Editing a minibinder against a phage head-tail adaptor

The binder covers a surface of the phage head-tail adaptor made of strands, a helical stretch and several loops, including the start of the chain. Nonpolar side chains lie there among polar and charged ones.

Target sequence: MKLAISRLNHLIDFGVTEQVDTGTIDGTTAQFVSKQRLHCAFYQRSQSQQYSLLGTKLEDTIVVAVRSQYHVDKSMLAQIDGDVDVTYRIVAISRDDSHSLQRYDLITLKDVTKGDE

Starting binder, 89 residues: PSMEENLREIKSLIRELGEENPDLREDMEEIESFIDKAERYFDEGDYLNTMSSVLFLLGLMEMVREEFPPSSEENVRRLERAAREVLNN

Co-folded model of the target and the binder:
């Protein structure tokens, strides 16, 4: 059975924020530093799933699929398709550990650009 | 019902639906893998992953919902209700 996953047409960068010296009197600035880049697809939530999310802590999240052969560290931040203006936090990882062919891990992401809450 | 009671009901209904519908056995086994994940996360106190696993199983149920015969329809509705109660807990 196939989850509602589109083709792996997007790129996701997993990384950390590092304080980088600007070389000026301003001191350091925070920069996202990618540690791992993977192909990903957006998981398409159904209308029923979206209704079930209203009012929950998962309401404002999105889901991406990556190939399960890659290990993703849950503590990483993420940016998608090189969009440096939007930074995500990993909320959950659903690993595919069935006895069938292992194909995709599902990573739930929350936009924390304006604040990490 | 508690989140634990709803998870147990979901698992029971998944197994019953698989027994009622042998032609959907592989689909129901895949759905069961998500309730098994939800139970493990619940036991670890990781309730966001519990809810996320239940939400994924709802999506899988929706993909096969029209393949269930009318005789299974009540069990499908009961499963979906219990799953939504987990999400609202």
């Amino acid at each position: 059975m196939k989850l509602a996953i589109s083709r792996l047409n997007h790129l996701i960068d997993f990384g950390v924020t590092e304080q980088v010296d600007t070389g000026t009197i301003d001191g350091t600035t925070a920069q996202f530093v990618s540690k791992q880049r993977l192909h990903c697809a957006f998981y398409q939530r159904s209308q029923s799933q979206q209704y079930s999310l209203l009012g929950t802590k998962l309401e404002d999240t999105i889901v991406v699929a990556v190939r399960s052969q890659y290990h993703v560290d849950k503590s990483m931040l993420a940016q998608i398709d090189g969009d440096v203006d939007v930074t995500y936090r990993i909320v959950a990882i659903s690993r595919d550990d069935s006895h069938s062919l292992q194909r995709y891990d599902l990573i739930t992401l929350k936009d924390v650009t304006k604040g990490d809450e | 019902p508690s989140m634990e009671e709803n998870l147990r009901e979901i698992k029971s209904l998944i197994r019953e639906l698989g027994e009622e519908n042998p032609d959907l056995r592989e689909d129901m086994e895949e759905i069961e893998s998500f309730i098994d994940k939800a139970e493990r996360y619940f036991d670890e106190g990781d309730y966001l992953n519990t809810m996320s696993s239940v939400l994924f199983l709802l999506g899988l149920m929706e993909m096969v919902r029209e393949e269930f015969p009318p005789s299974s329809e009540e069990n499908v509705r009961r499963l979906e209700r219990a799953a939504r109660e987990v999400l609202n807990n």

All structures and outcomes here are computed rather than measured, so each statement about binding is a prediction from a modelled interface. Every mutant is made from, and compared with, the baseline, the best design so far. Residues are the binder's unless marked as the target's.

The first mutant combines K37E and L55A. K37, in helix 2, hydrogen-bonds to the backbone of target R95. L55, in helix 3, rests against target Q49 and L53, its backbone bonding to the former. Predicted affinity falls sharply, and the binder has no reliable placement. Charge reversal near target D97 and lost nonpolar bulk could each contribute.

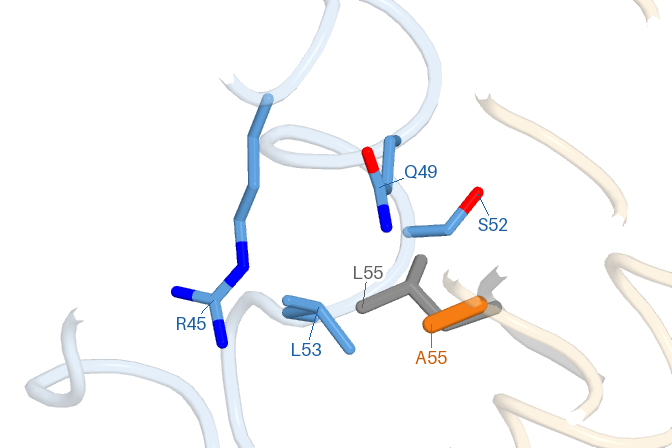
L55A beside target R45, Q49, S52 and L53, with the old side chain gray, the new one orange and target residues blue. Dashes in these pictures mark polar contacts in a single prediction; the text follows the consensus of the predictions, so the two can differ.

L48I and S52Q both alter helix 3, where L48 lies against target K57 and V91, and S52 grazes target L58, A92 and T108. The modelled interface improves, and both edits enter the baseline. I48 stays against target K57, while Q52 meets target L58 and hydrogen-bonds to target T108. Glutamine's longer reach may outweigh contacts lost elsewhere, including D46's salt bridge to target K74.

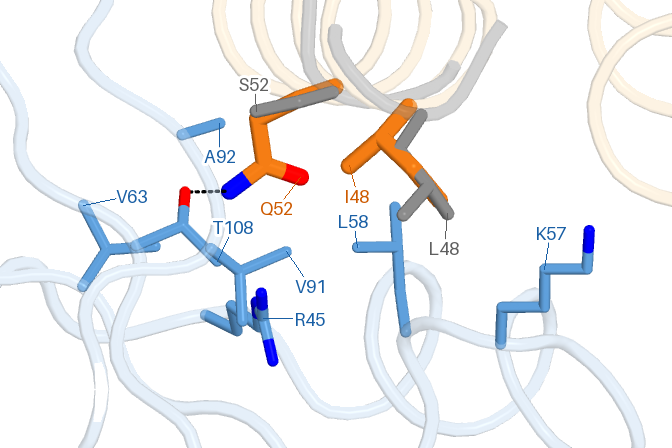
L48I and S52Q among target K57, L58, V91, A92 and T108.

N49Y and L87Q replace residues now in light contact, N49 with target A92, I93 and S94, and L87, in helix 4, with target S52 and T56. Computed binding goes down steeply. No dependable pose emerges, so crowding of the strand by tyrosine is only a guess.

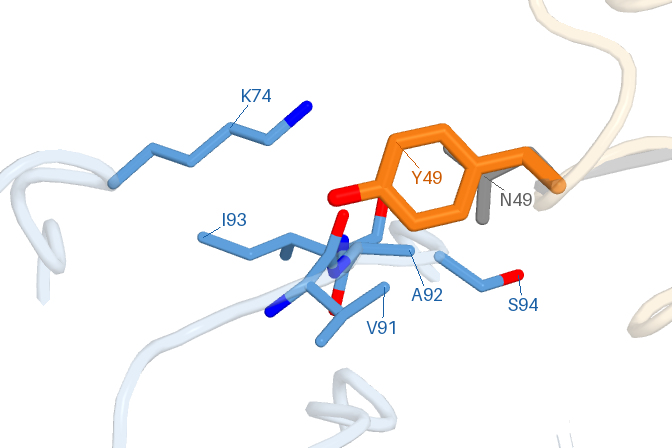
N49Y laid onto the earlier design's pose, near target A92, I93 and S94.

G59S and M63D add polarity to helix 3. G59 brushes target Y43 and Q49, and M63 has no regular partner. The pair is predicted to weaken binding, leaving the placement uncertain. Position 59 may have little room for a side chain.

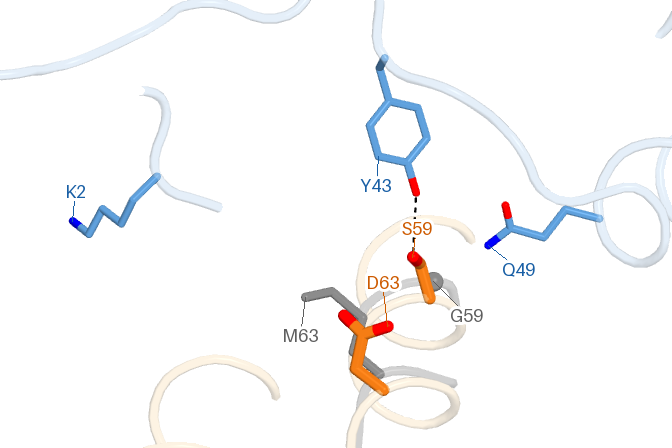
G59S and M63D with target K2, Y43 and Q49.

Q52A comes with L55F. Q52 touches target L58 and bonds to target T108, while L55 nestles among target R45, Q49 and L53. The modelled interface deteriorates badly, with no settled pose. Alanine cannot make glutamine's hydrogen bond, and a rigid ring may fit poorly in leucine's place.

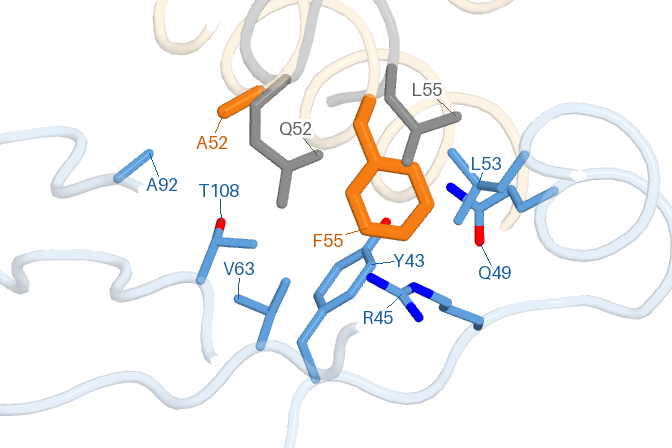
L55F and Q52A near target R45, Q49, L53 and T108.

K37D and E62N change hydrogen-bonding residues: K37 reaches the target R95 backbone, and E62, in helix 3, reaches target S46. Predicted affinity falls a long way, and the binder's position is unresolved. Both replacements may be too short for those bonds, and aspartate also lacks lysine's donor group.

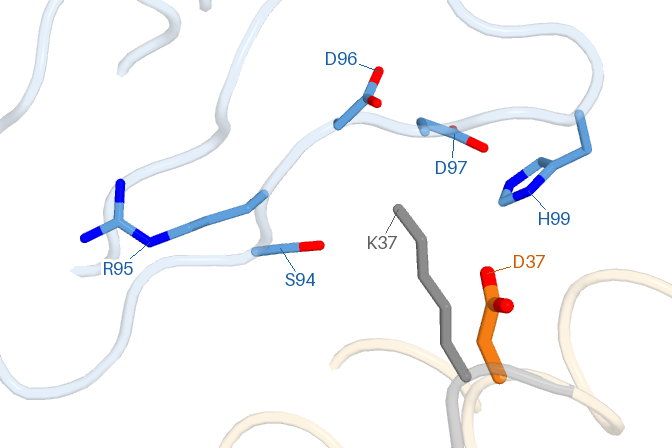
K37D beside target R95, D96 and D97.

S53Q and L58M affect helix 3 residues with no consistent target contact. Computed binding goes up, and both are carried forward. Q53 hydrogen-bonds to target S94, as N49 now does, and M58 skims target S52, though Q52 leaves target L58. The added bonds to the strand are a likely reason, but neither edit is tested alone.

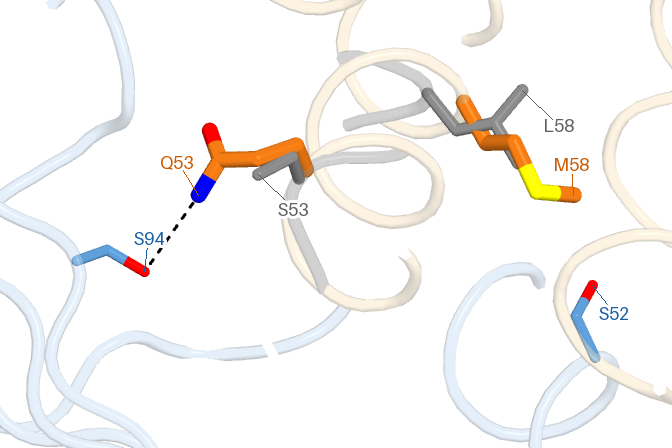
S53Q and L58M with target S52 and S94.

The next mutant carries I48M and G59L. I48 sits against target K57, V91 and A92, and G59 just reaches target Q49. Binding is predicted to weaken greatly, and no trustworthy pose remains. Tight space at 59 would fit both this result and G59S, although each has a companion edit.

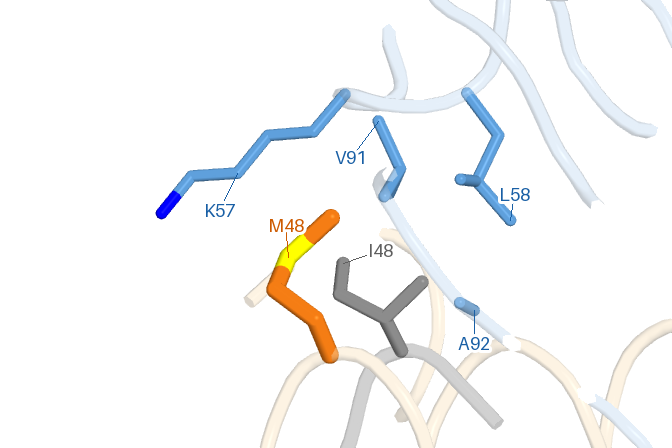
I48M among target K57, L58, V91 and A92.

E30W and N88Q change E30, in helix 2 and currently without a steady partner, and N88, in helix 4, which grazes target T56. Predicted affinity falls heavily. W30 leans on target K2, and Q88 brushes target S52, L54 and T56. These contacts do not explain the loss.

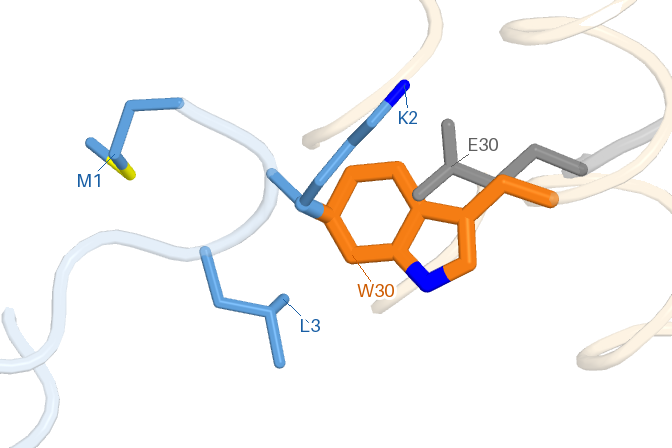
E30W beside target M1, K2 and L3.

K37N and E62S replace the residues bonded to the target R95 backbone and target S46. Computed binding goes far down. N37 only skims target D97, S62 only skims target S46 and S48, and L55 loses target R45. The shorter side chains apparently cannot span these gaps.

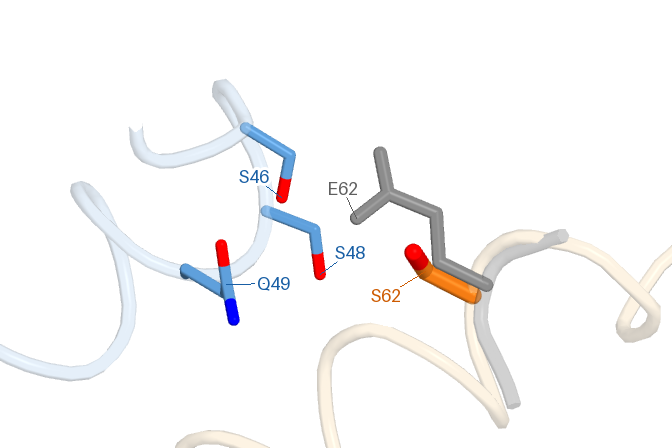
E62S near target S46, S48 and Q49.

R40V and D46L make charged positions nonpolar. R40, in helix 2, forms a salt bridge with target D97, and loop residue D46 lightly touches target K74. The modelled interface deteriorates severely. Neither replacement keeps a target contact, and Y41 loses its hydrogen bond to the target R95 backbone. This edge of the site probably needs complementary charges.

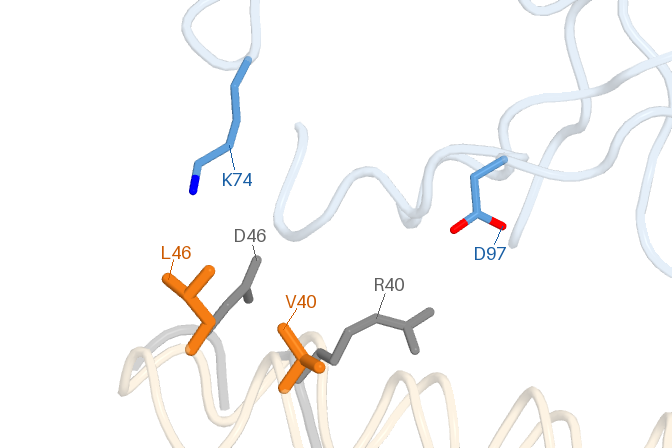
R40V and D46L with target K74 and D97.

K37N is next paired with F56I. K37 bonds to the target R95 backbone, and F56, in helix 3, fits against target L3, Y43, V63 and L106. Predicted affinity falls. Both new residues make only glancing contacts. Y41 gains a hold on target S94, but N49 and Q52 lose their bonds to target S94 and T108. Isoleucine probably underfills the ring's hydrophobic site, though K37N may share responsibility.

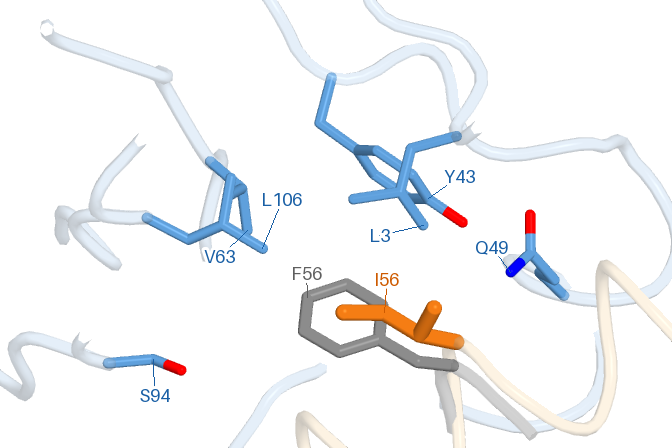
F56I among target L3, Y43, V63 and L106.

D46S, Q53L and L60F arrive together. D46 grazes target K74, Q53 bonds to target S94, and L60, in helix 3, rests on target L3. The combination is predicted to weaken binding drastically, with no clear placement. Leucine's inability to form that bond or the bulk of phenylalanine could matter.

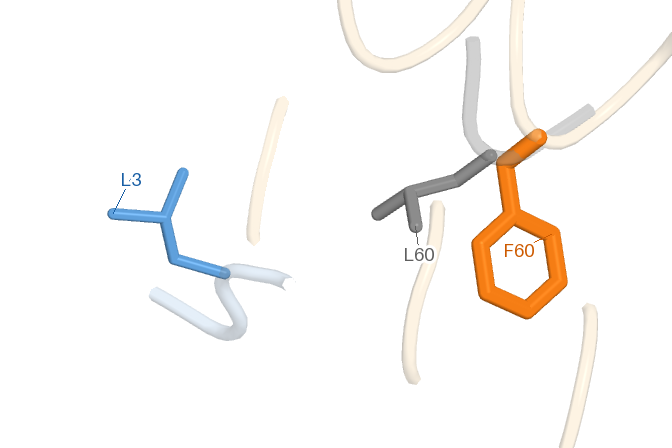
L60F beside target L3.

E30Y and M63E replace residues that lack lasting target contacts in the baseline. Predicted affinity rises, and both edits are kept. Y30 lies along target M1 and K2 and hydrogen-bonds to the target L3 backbone, while E63 brushes target M1 and K2. Elsewhere, D27 bonds to the target M1 backbone, Q52 bonds to target R45, and D46 regains its bridge to target K74. Tyrosine may suit this chain end by combining packing with a bond that tryptophan did not make, though the companion edits differ.

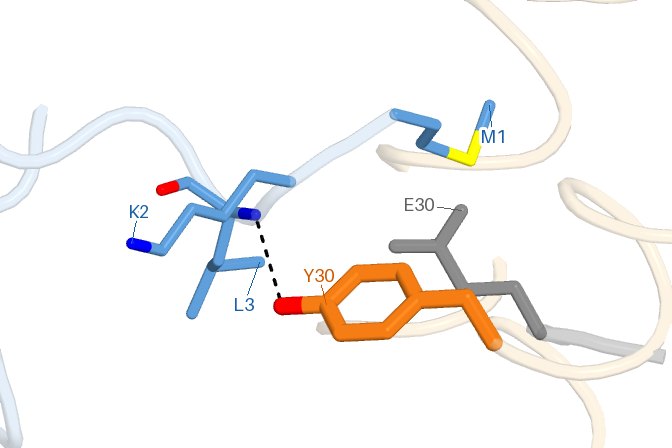
E30Y with target M1, K2 and L3.

P1S, T50V and R84H are spread across the binder. P1, at the chain's start, and T50, in helix 3, have no regular target partner, while R84, in helix 4, skims target S52. The modelled interface improves, making this mutant the baseline. H84 hydrogen-bonds to target S52, S1 and V50 stay out of steady contact, and D27 loses its bond to target M1. Histidine's bond is a plausible cause, though the other edits could act through the fold.

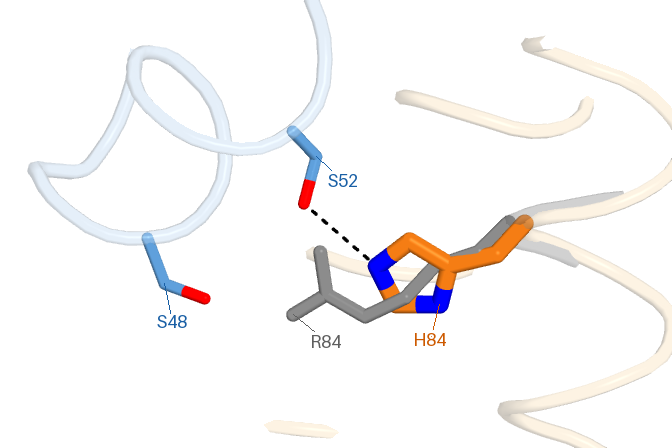
R84H near target S48 and S52.

D27I, R40Q and Q53L alter, respectively, a helix 2 contact with target M1, the salt bridge to target D97 and the bond to target S94. Computed binding goes down sharply. I27 and L53 scarcely reach those partners, and Q40 has none. K37 picks up target D97 and N49 bonds to target S94, but I31 and L60 lose target M1, and Q52 loses target T108. The substitute polar links apparently cannot make up for these losses.

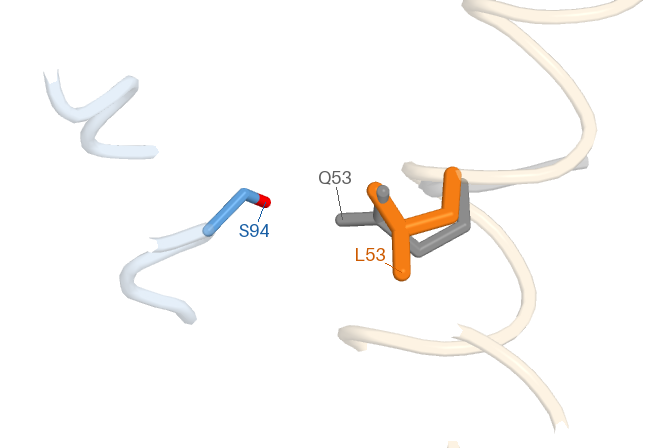
Q53L beside target S94.

The best design overall carries P1S, E30Y, L48I, T50V, S52Q, S53Q, L58M, M63E and R84H. Its predicted binding is far stronger than the starting binder's, and its interface is modelled with confidence.

Final sequence: SSMEENLREIKSLIRELGEENPDLREDMEYIESFIDKAERYFDEGDYINVMQQVLFLMGLMEEVREEFPPSSEENVRRLERAAHEVLNN

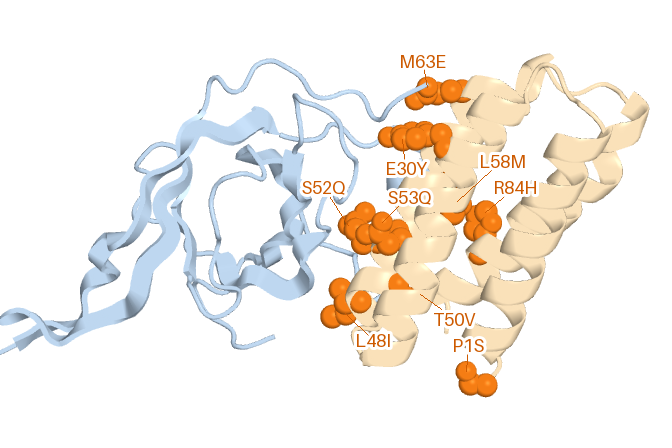
The whole final complex, with the target pale blue, the binder pale orange and side chains that differ from the start as orange spheres.

Against this target, the predictions favor a nonpolar core on helix 3: aromatic F56 against target L3, Y43, V63 and L106, leucine at 55 against target Q49 and L53, and I48, M51 and L60 around them. They favor polar side chains that reach their partners, with Q52 bonding to target R45 and T108, Q53 to target S94, E62 to target S46 and H84 to target S52. At the edges, they favor Y30 on the target's first residues, K37 at the target R95 backbone, and R40 and D46 opposite target D97 and K74.

Because edits always come in groups, these preferences are inferences. The predictions argue against shortening or neutralizing the long charged residues at 37, 40 and 62, making the glutamines at 52 and 53 nonpolar, resizing the core side chains at 55, 56 and 60, or enlarging G59.